# A minibinder against a bacterial MBG domain-containing protein

The starting design is a largely helical, 89-residue minibinder that lays a short strand alongside a strand of its target, a bacterial MBG domain-containing protein. All structures and outcomes described here come from computation, not from measurement.

Target sequence: MSAANYDITCEQGATFSRKFTVNDNSTPPVARDLSTYSGRMQVRPDVDSSTALLDLLSTGGSPAITLNASGEIEITVTATATAALSQGGVYDLEIESGSGTVERVIQGNFILDKEVTR

Starting binder: SEALIREADRRVDAYVKLLREEAEKVPSPEIRKKARKLIDEFVRYRDERDYRKAYEVLMEINKLGLGGDEIDINNILGLQDILERVIRQ

Binder residues D69, I71 and I73 pair backbone to backbone with target K19 and T21, while the binder's D69 and E70 form salt bridges with target R18 and K19. The binder's third and fourth helices, and the loop that follows the third, gather around the target's N-terminal segment from A3 to D7. Each variant is made from the best design so far and compared with it, and all mutations are in the binder.

## The loop beside target Y6

The double mutation L66→P and I71→G ranks far worse. Originally, the binder's L66 backbone hydrogen-bonds to target Y6, and its I71 rests against target Y6 and F20. The variant cannot be placed reliably on the target. Proline may distort the loop and glycine removes a hydrophobic side chain, but their effects cannot be separated.

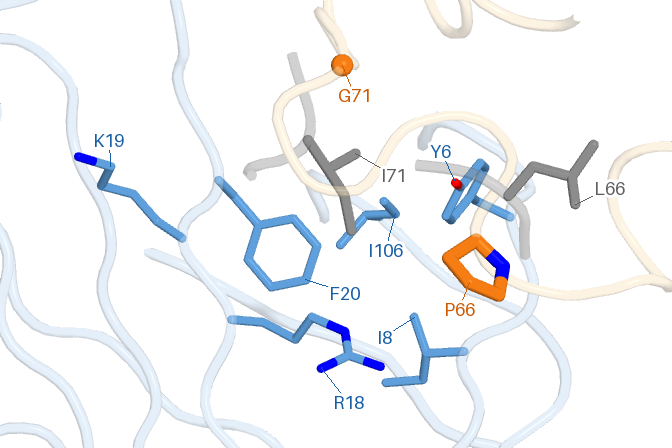
L66→P and I71→G laid onto the earlier pose near target Y6, R18 and F20, with old side chains gray, new ones orange and target residues blue. In every panel, a dashed line is a polar contact in that particular model; the text goes by what most predictions agree on, which may be fewer bonds.

G67→L is predicted to strengthen binding greatly. The backbone hydrogen bond to target Y6 remains, and leucine adds side-chain packing against that tyrosine. Covering an aromatic ring with nonpolar surface probably explains the gain. The mutation is carried forward.

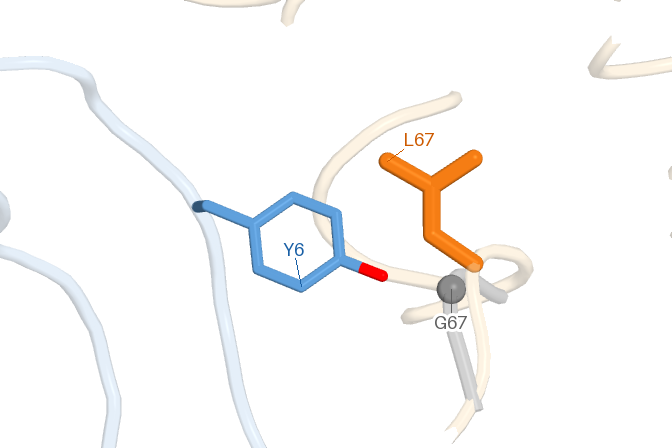
G67→L beside target Y6.

L66→I ranks better and is also kept. Both residues hydrogen-bond to target Y6 through their backbone, so the contacts do not explain the improvement.

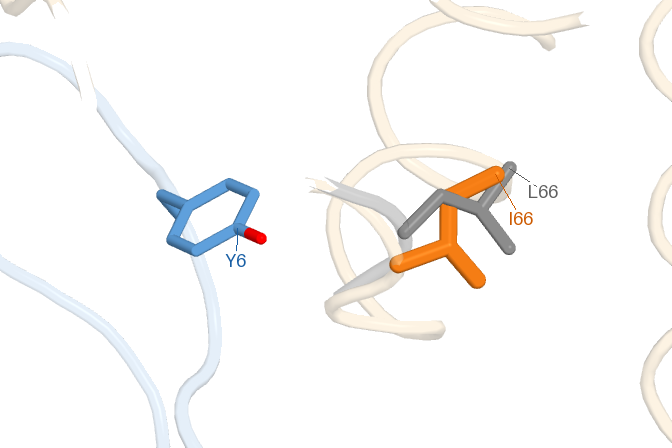
L66→I with target Y6.

The same exchange next door, L67→I, is predicted to be deleterious. Isoleucine retains both the hydrogen bond and the packing with target Y6. Branching closer to the backbone may fit this site less comfortably, though the contacts show no difference. The binder keeps L67.

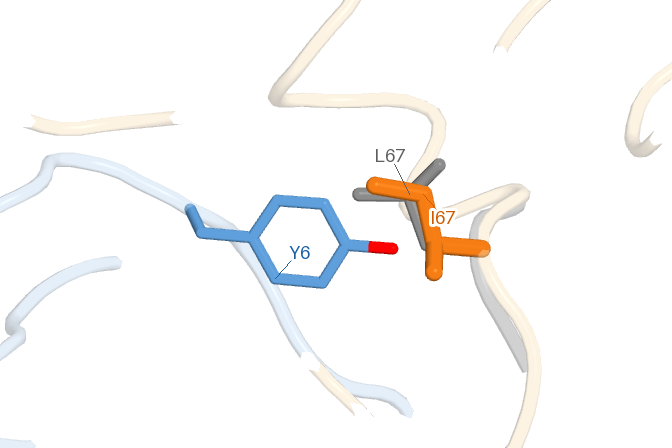
L67→I next to target Y6.

## The paired strand and its flanks

Together, I66→H and E70→Q are predicted to weaken binding greatly. Glutamine still lies against target K19 but lacks the charge for a salt bridge. Histidine touches target T9 and gives up the backbone bond to Y6. The binder's G65 likewise switches from target Y6 to T9, and its L67 and L77 lose their packing on target Y6 and A3, respectively. Either the lost charge pair or the rearranged loop could be responsible.

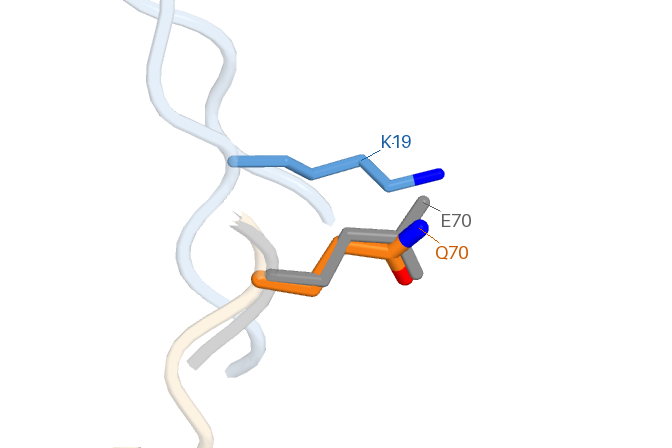
E70→Q beside target K19.

N74→K, near the start of the fourth helix, ranks far worse. Asparagine hydrogen-bonds to the backbone of target N23, whereas lysine merely rests against that residue. The short amide appears to supply a geometry that a long, flexible amine cannot reproduce.

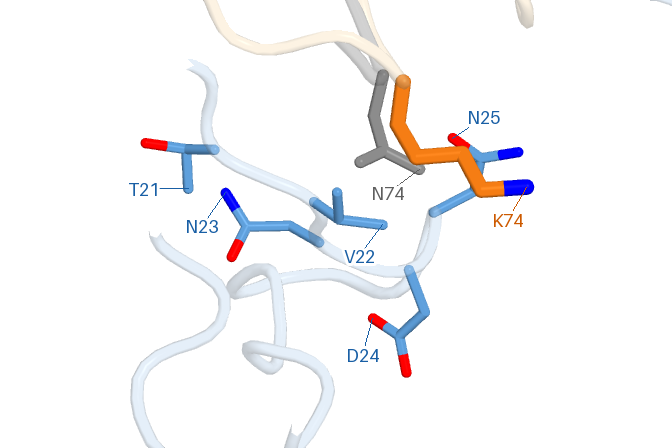
N74→K alongside target residues T21 to N25.

In the third helix, K63→E is predicted to be neutral and is not adopted. Either side chain packs against target D7. Tolerance of a charge reversal beside an aspartate suggests that this contact owes little to electrostatic attraction.

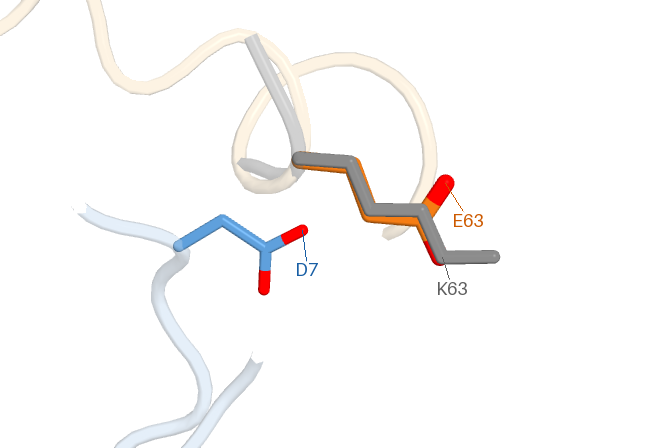
K63→E with target D7.

The variant carrying G65→N and D72→N ranks much worse. On the binder strand, N72 turns a glancing contact with target T21 into a hydrogen bond. In the loop, N65 meets target I8 and loses glycine's backbone bond to target Y6. The binder's I66 also lets go of that tyrosine, and its N62 and K63 lose contacts with target D7. The disturbance around the loop seems to outweigh the new bond, although neither mutation is tested alone.

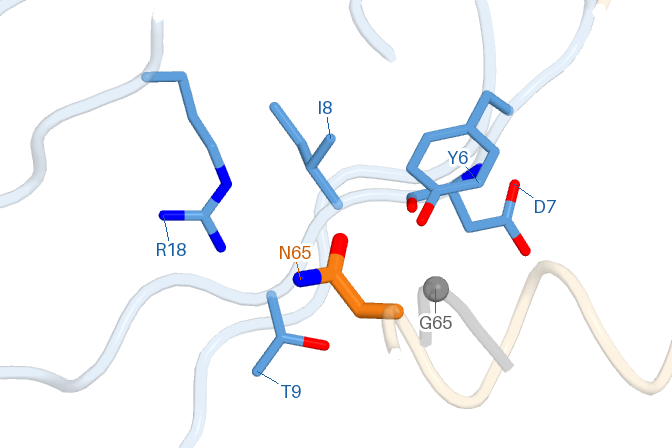
G65→N among target Y6, D7, I8, T9 and R18.

## The helices around the target's N-terminus

N75→M with D81→L, both in the fourth helix, is predicted to be beneficial. Position 75 has no persistent target contact before or after. D81 only grazes target M1, and its replacement makes no lasting contact, so the interface offers no clear explanation. Both new residues generally favor helices and might steady this one. The pair is carried forward, with neither credited individually.

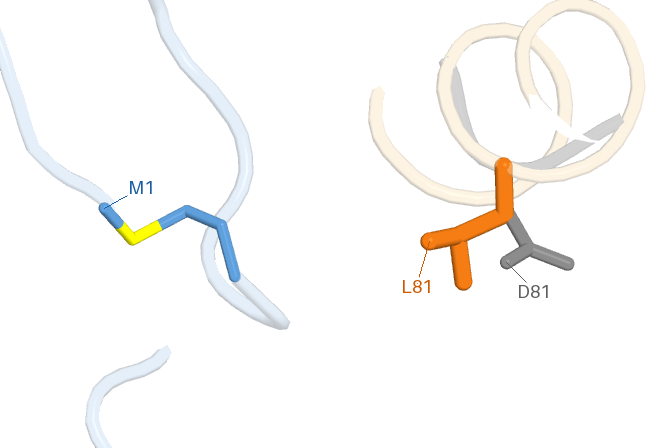
D81→L near target M1.

Combining N62→G in the third helix with I71→N in the strand is predicted to be strongly deleterious. Glycine preserves the backbone pairing with target D7, but loses the hydrogen bond to target N5 and the packing on Y6. N71 keeps neither isoleucine's packing on target Y6 and F20 nor its strand pairing. The binder shifts, gaining contacts such as its I73 against target Y6, while its L67 leaves that tyrosine and its D69 loses the salt bridge to target R18. Removing side chains that enclose the tyrosine plausibly undermines the original pose.

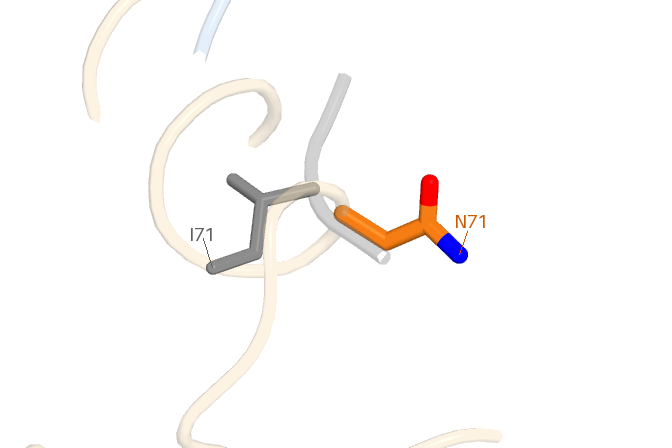
I71→N, with the old binder laid onto the new pose.

## Positions outside the contact surface

V57→A, in the third helix, ranks about the same as the best design so far. Neither residue holds a contact with the target, and valine stays.

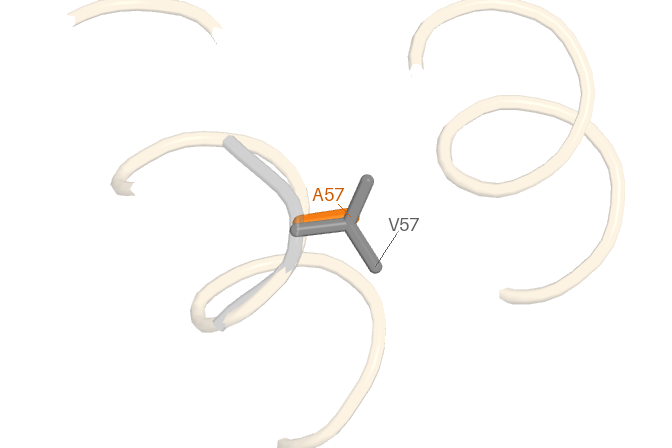
V57→A, with no target residue close enough to draw.

E22→K is predicted to leave binding essentially unchanged. This first-helix position has no steady partner on the target with either charge, and glutamate is retained.

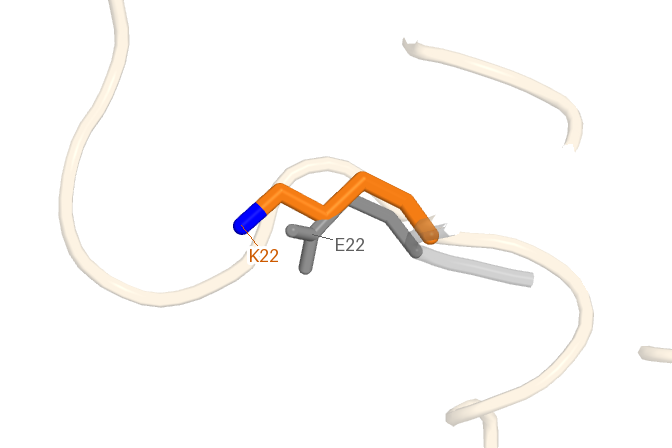
The binder's E22→K mutation in close-up.

For P27→K, the prediction is neutral. Replacing proline can loosen a loop, but neither residue engages the target here, and the mutation is not kept.

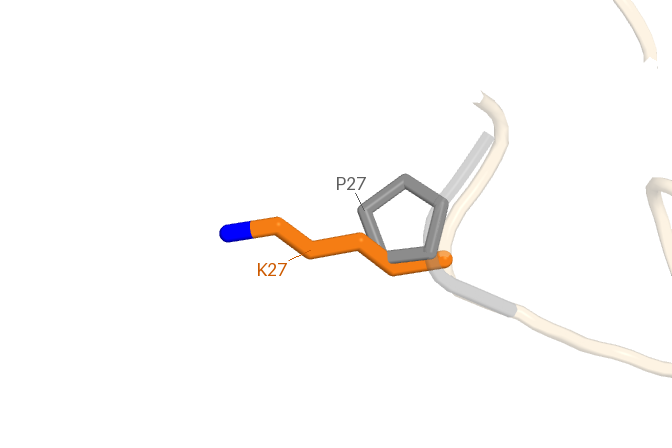
P27→K, with no target residue in view.

V86→I makes no appreciable difference to the ranking. The slightly larger side chain in the fourth helix finds no stable target contact, just as valine finds none, and it is set aside.

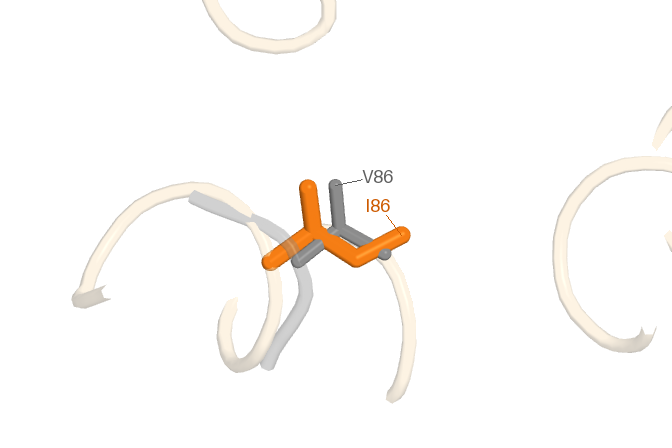
A close view of V86→I on the binder.

## The loop facing target Y6 to T9

I66→Y ranks level with the best design so far and is not adopted. In that design, I66 only brushes target Y6, while the new tyrosine hydrogen-bonds to it through the backbone. The position apparently has room for a large aromatic residue, but the bond brings no net advantage.

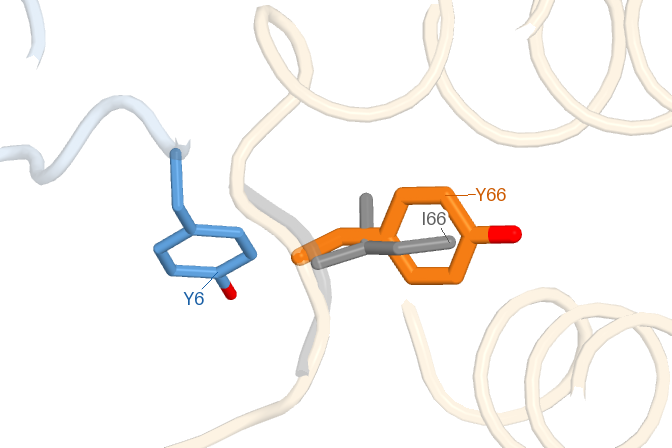
I66→Y beside target Y6.

At the same position, I66→N is predicted to weaken binding sharply. Asparagine touches target T9 and hydrogen-bonds to target R18. Meanwhile, binder G65 and L67 lose their backbone bonds to target Y6, and binder K63 leaves target D7. As in the earlier histidine variant, contact with target T9 accompanies a poorer grip on Y6, suggesting that new polar partners can draw the loop out of place.

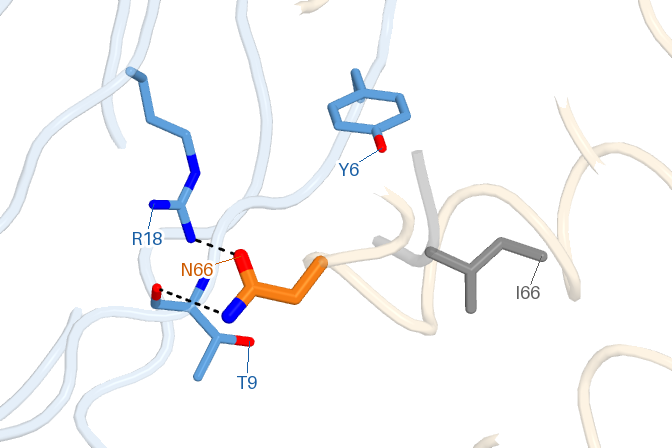
I66→N with target Y6, T9 and R18.

G65→A ranks far worse. Alanine contacts target I8, and the backbone hydrogen bond to target Y6 disappears, just as with asparagine at this position. Since a methyl group is enough to cause this, the loop probably depends on glycine's small size or its unusual range of backbone angles.

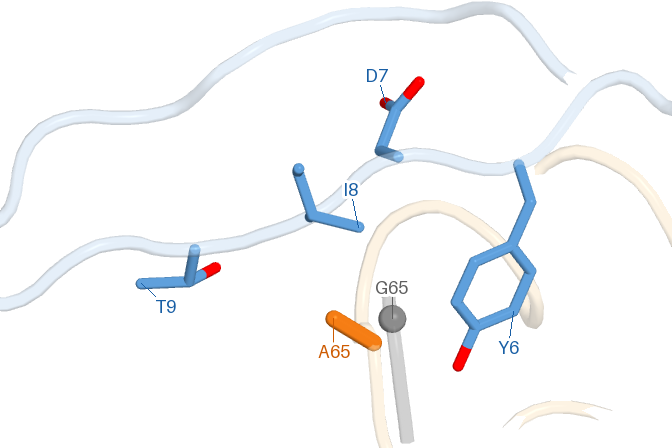
G65→A alongside target residues Y6 to T9.

Pairing I66→N with L67→Y is predicted to be highly deleterious. Beforehand, binder I66 lightly touches target Y6 and binder L67 both packs against it and hydrogen-bonds to it. The variant has no dependable pose from which to read new contacts. Because I66→N alone already ranks far worse, the effect of tyrosine at position 67 remains unknown.

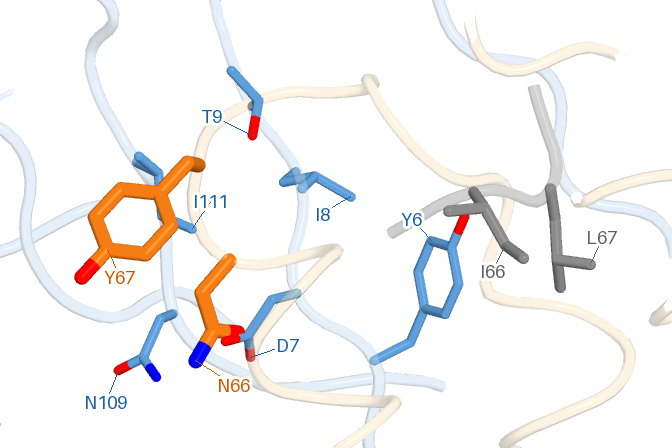
I66→N and L67→Y laid onto the earlier pose near target Y6 to T9, N109 and I111.

## What the target asks of a binder

The best design overall carries L66→I, G67→L, N75→M and D81→L. It ranks far better than the starting design, and its interface is predicted with confidence.

Final binder: SEALIREADRRVDAYVKLLREEAEKVPSPEIRKKARKLIDEFVRYRDERDYRKAYEVLMEINKLGILGDEIDINMILGLQLILERVIRQ

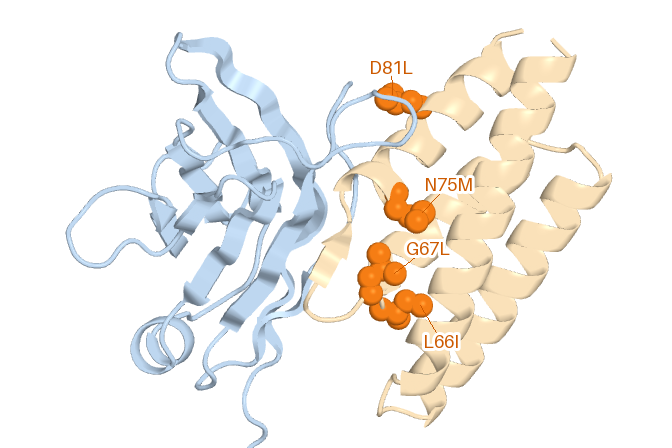
The final complex, with the target pale blue, the binder pale orange and side chains that differ from the start as orange spheres.

The predictions favor a binder that surrounds target Y6 while pairing with the target strand from K19 to T21. In the binder loop, they favor glycine at 65 and leucine at 67, where both glycine and isoleucine rank lower. Position 66 does best with isoleucine or tyrosine among the residues tried. Binder N62, I71 and I76 complete the packing around the target tyrosine.

Along the strand, the favored design places hydrophobic I71 and I73 against target F20, with I73 also reaching target V105 and I106. Its acidic D69 and E70 face target R18 and K19, and its N74 amide bonds to the backbone of target N23. Of these binder positions, only 74 is tested alone. Binder L77 and Q80, never varied, add nonpolar packing and hydrogen bonds along the target's N-terminus, while M75 and L81 are favored as a pair without steady target contact.

The substitutions tried at binder positions 22, 27, 57, 63 and 86 make little difference. The predictions argue against a side chain at 65, asparagine at 66 and lysine at 74, and, less directly, against giving up the hydrophobic residue at 71 or the charge at 70. Above all, they disfavor new contacts gained at the expense of the loop's hold on target Y6.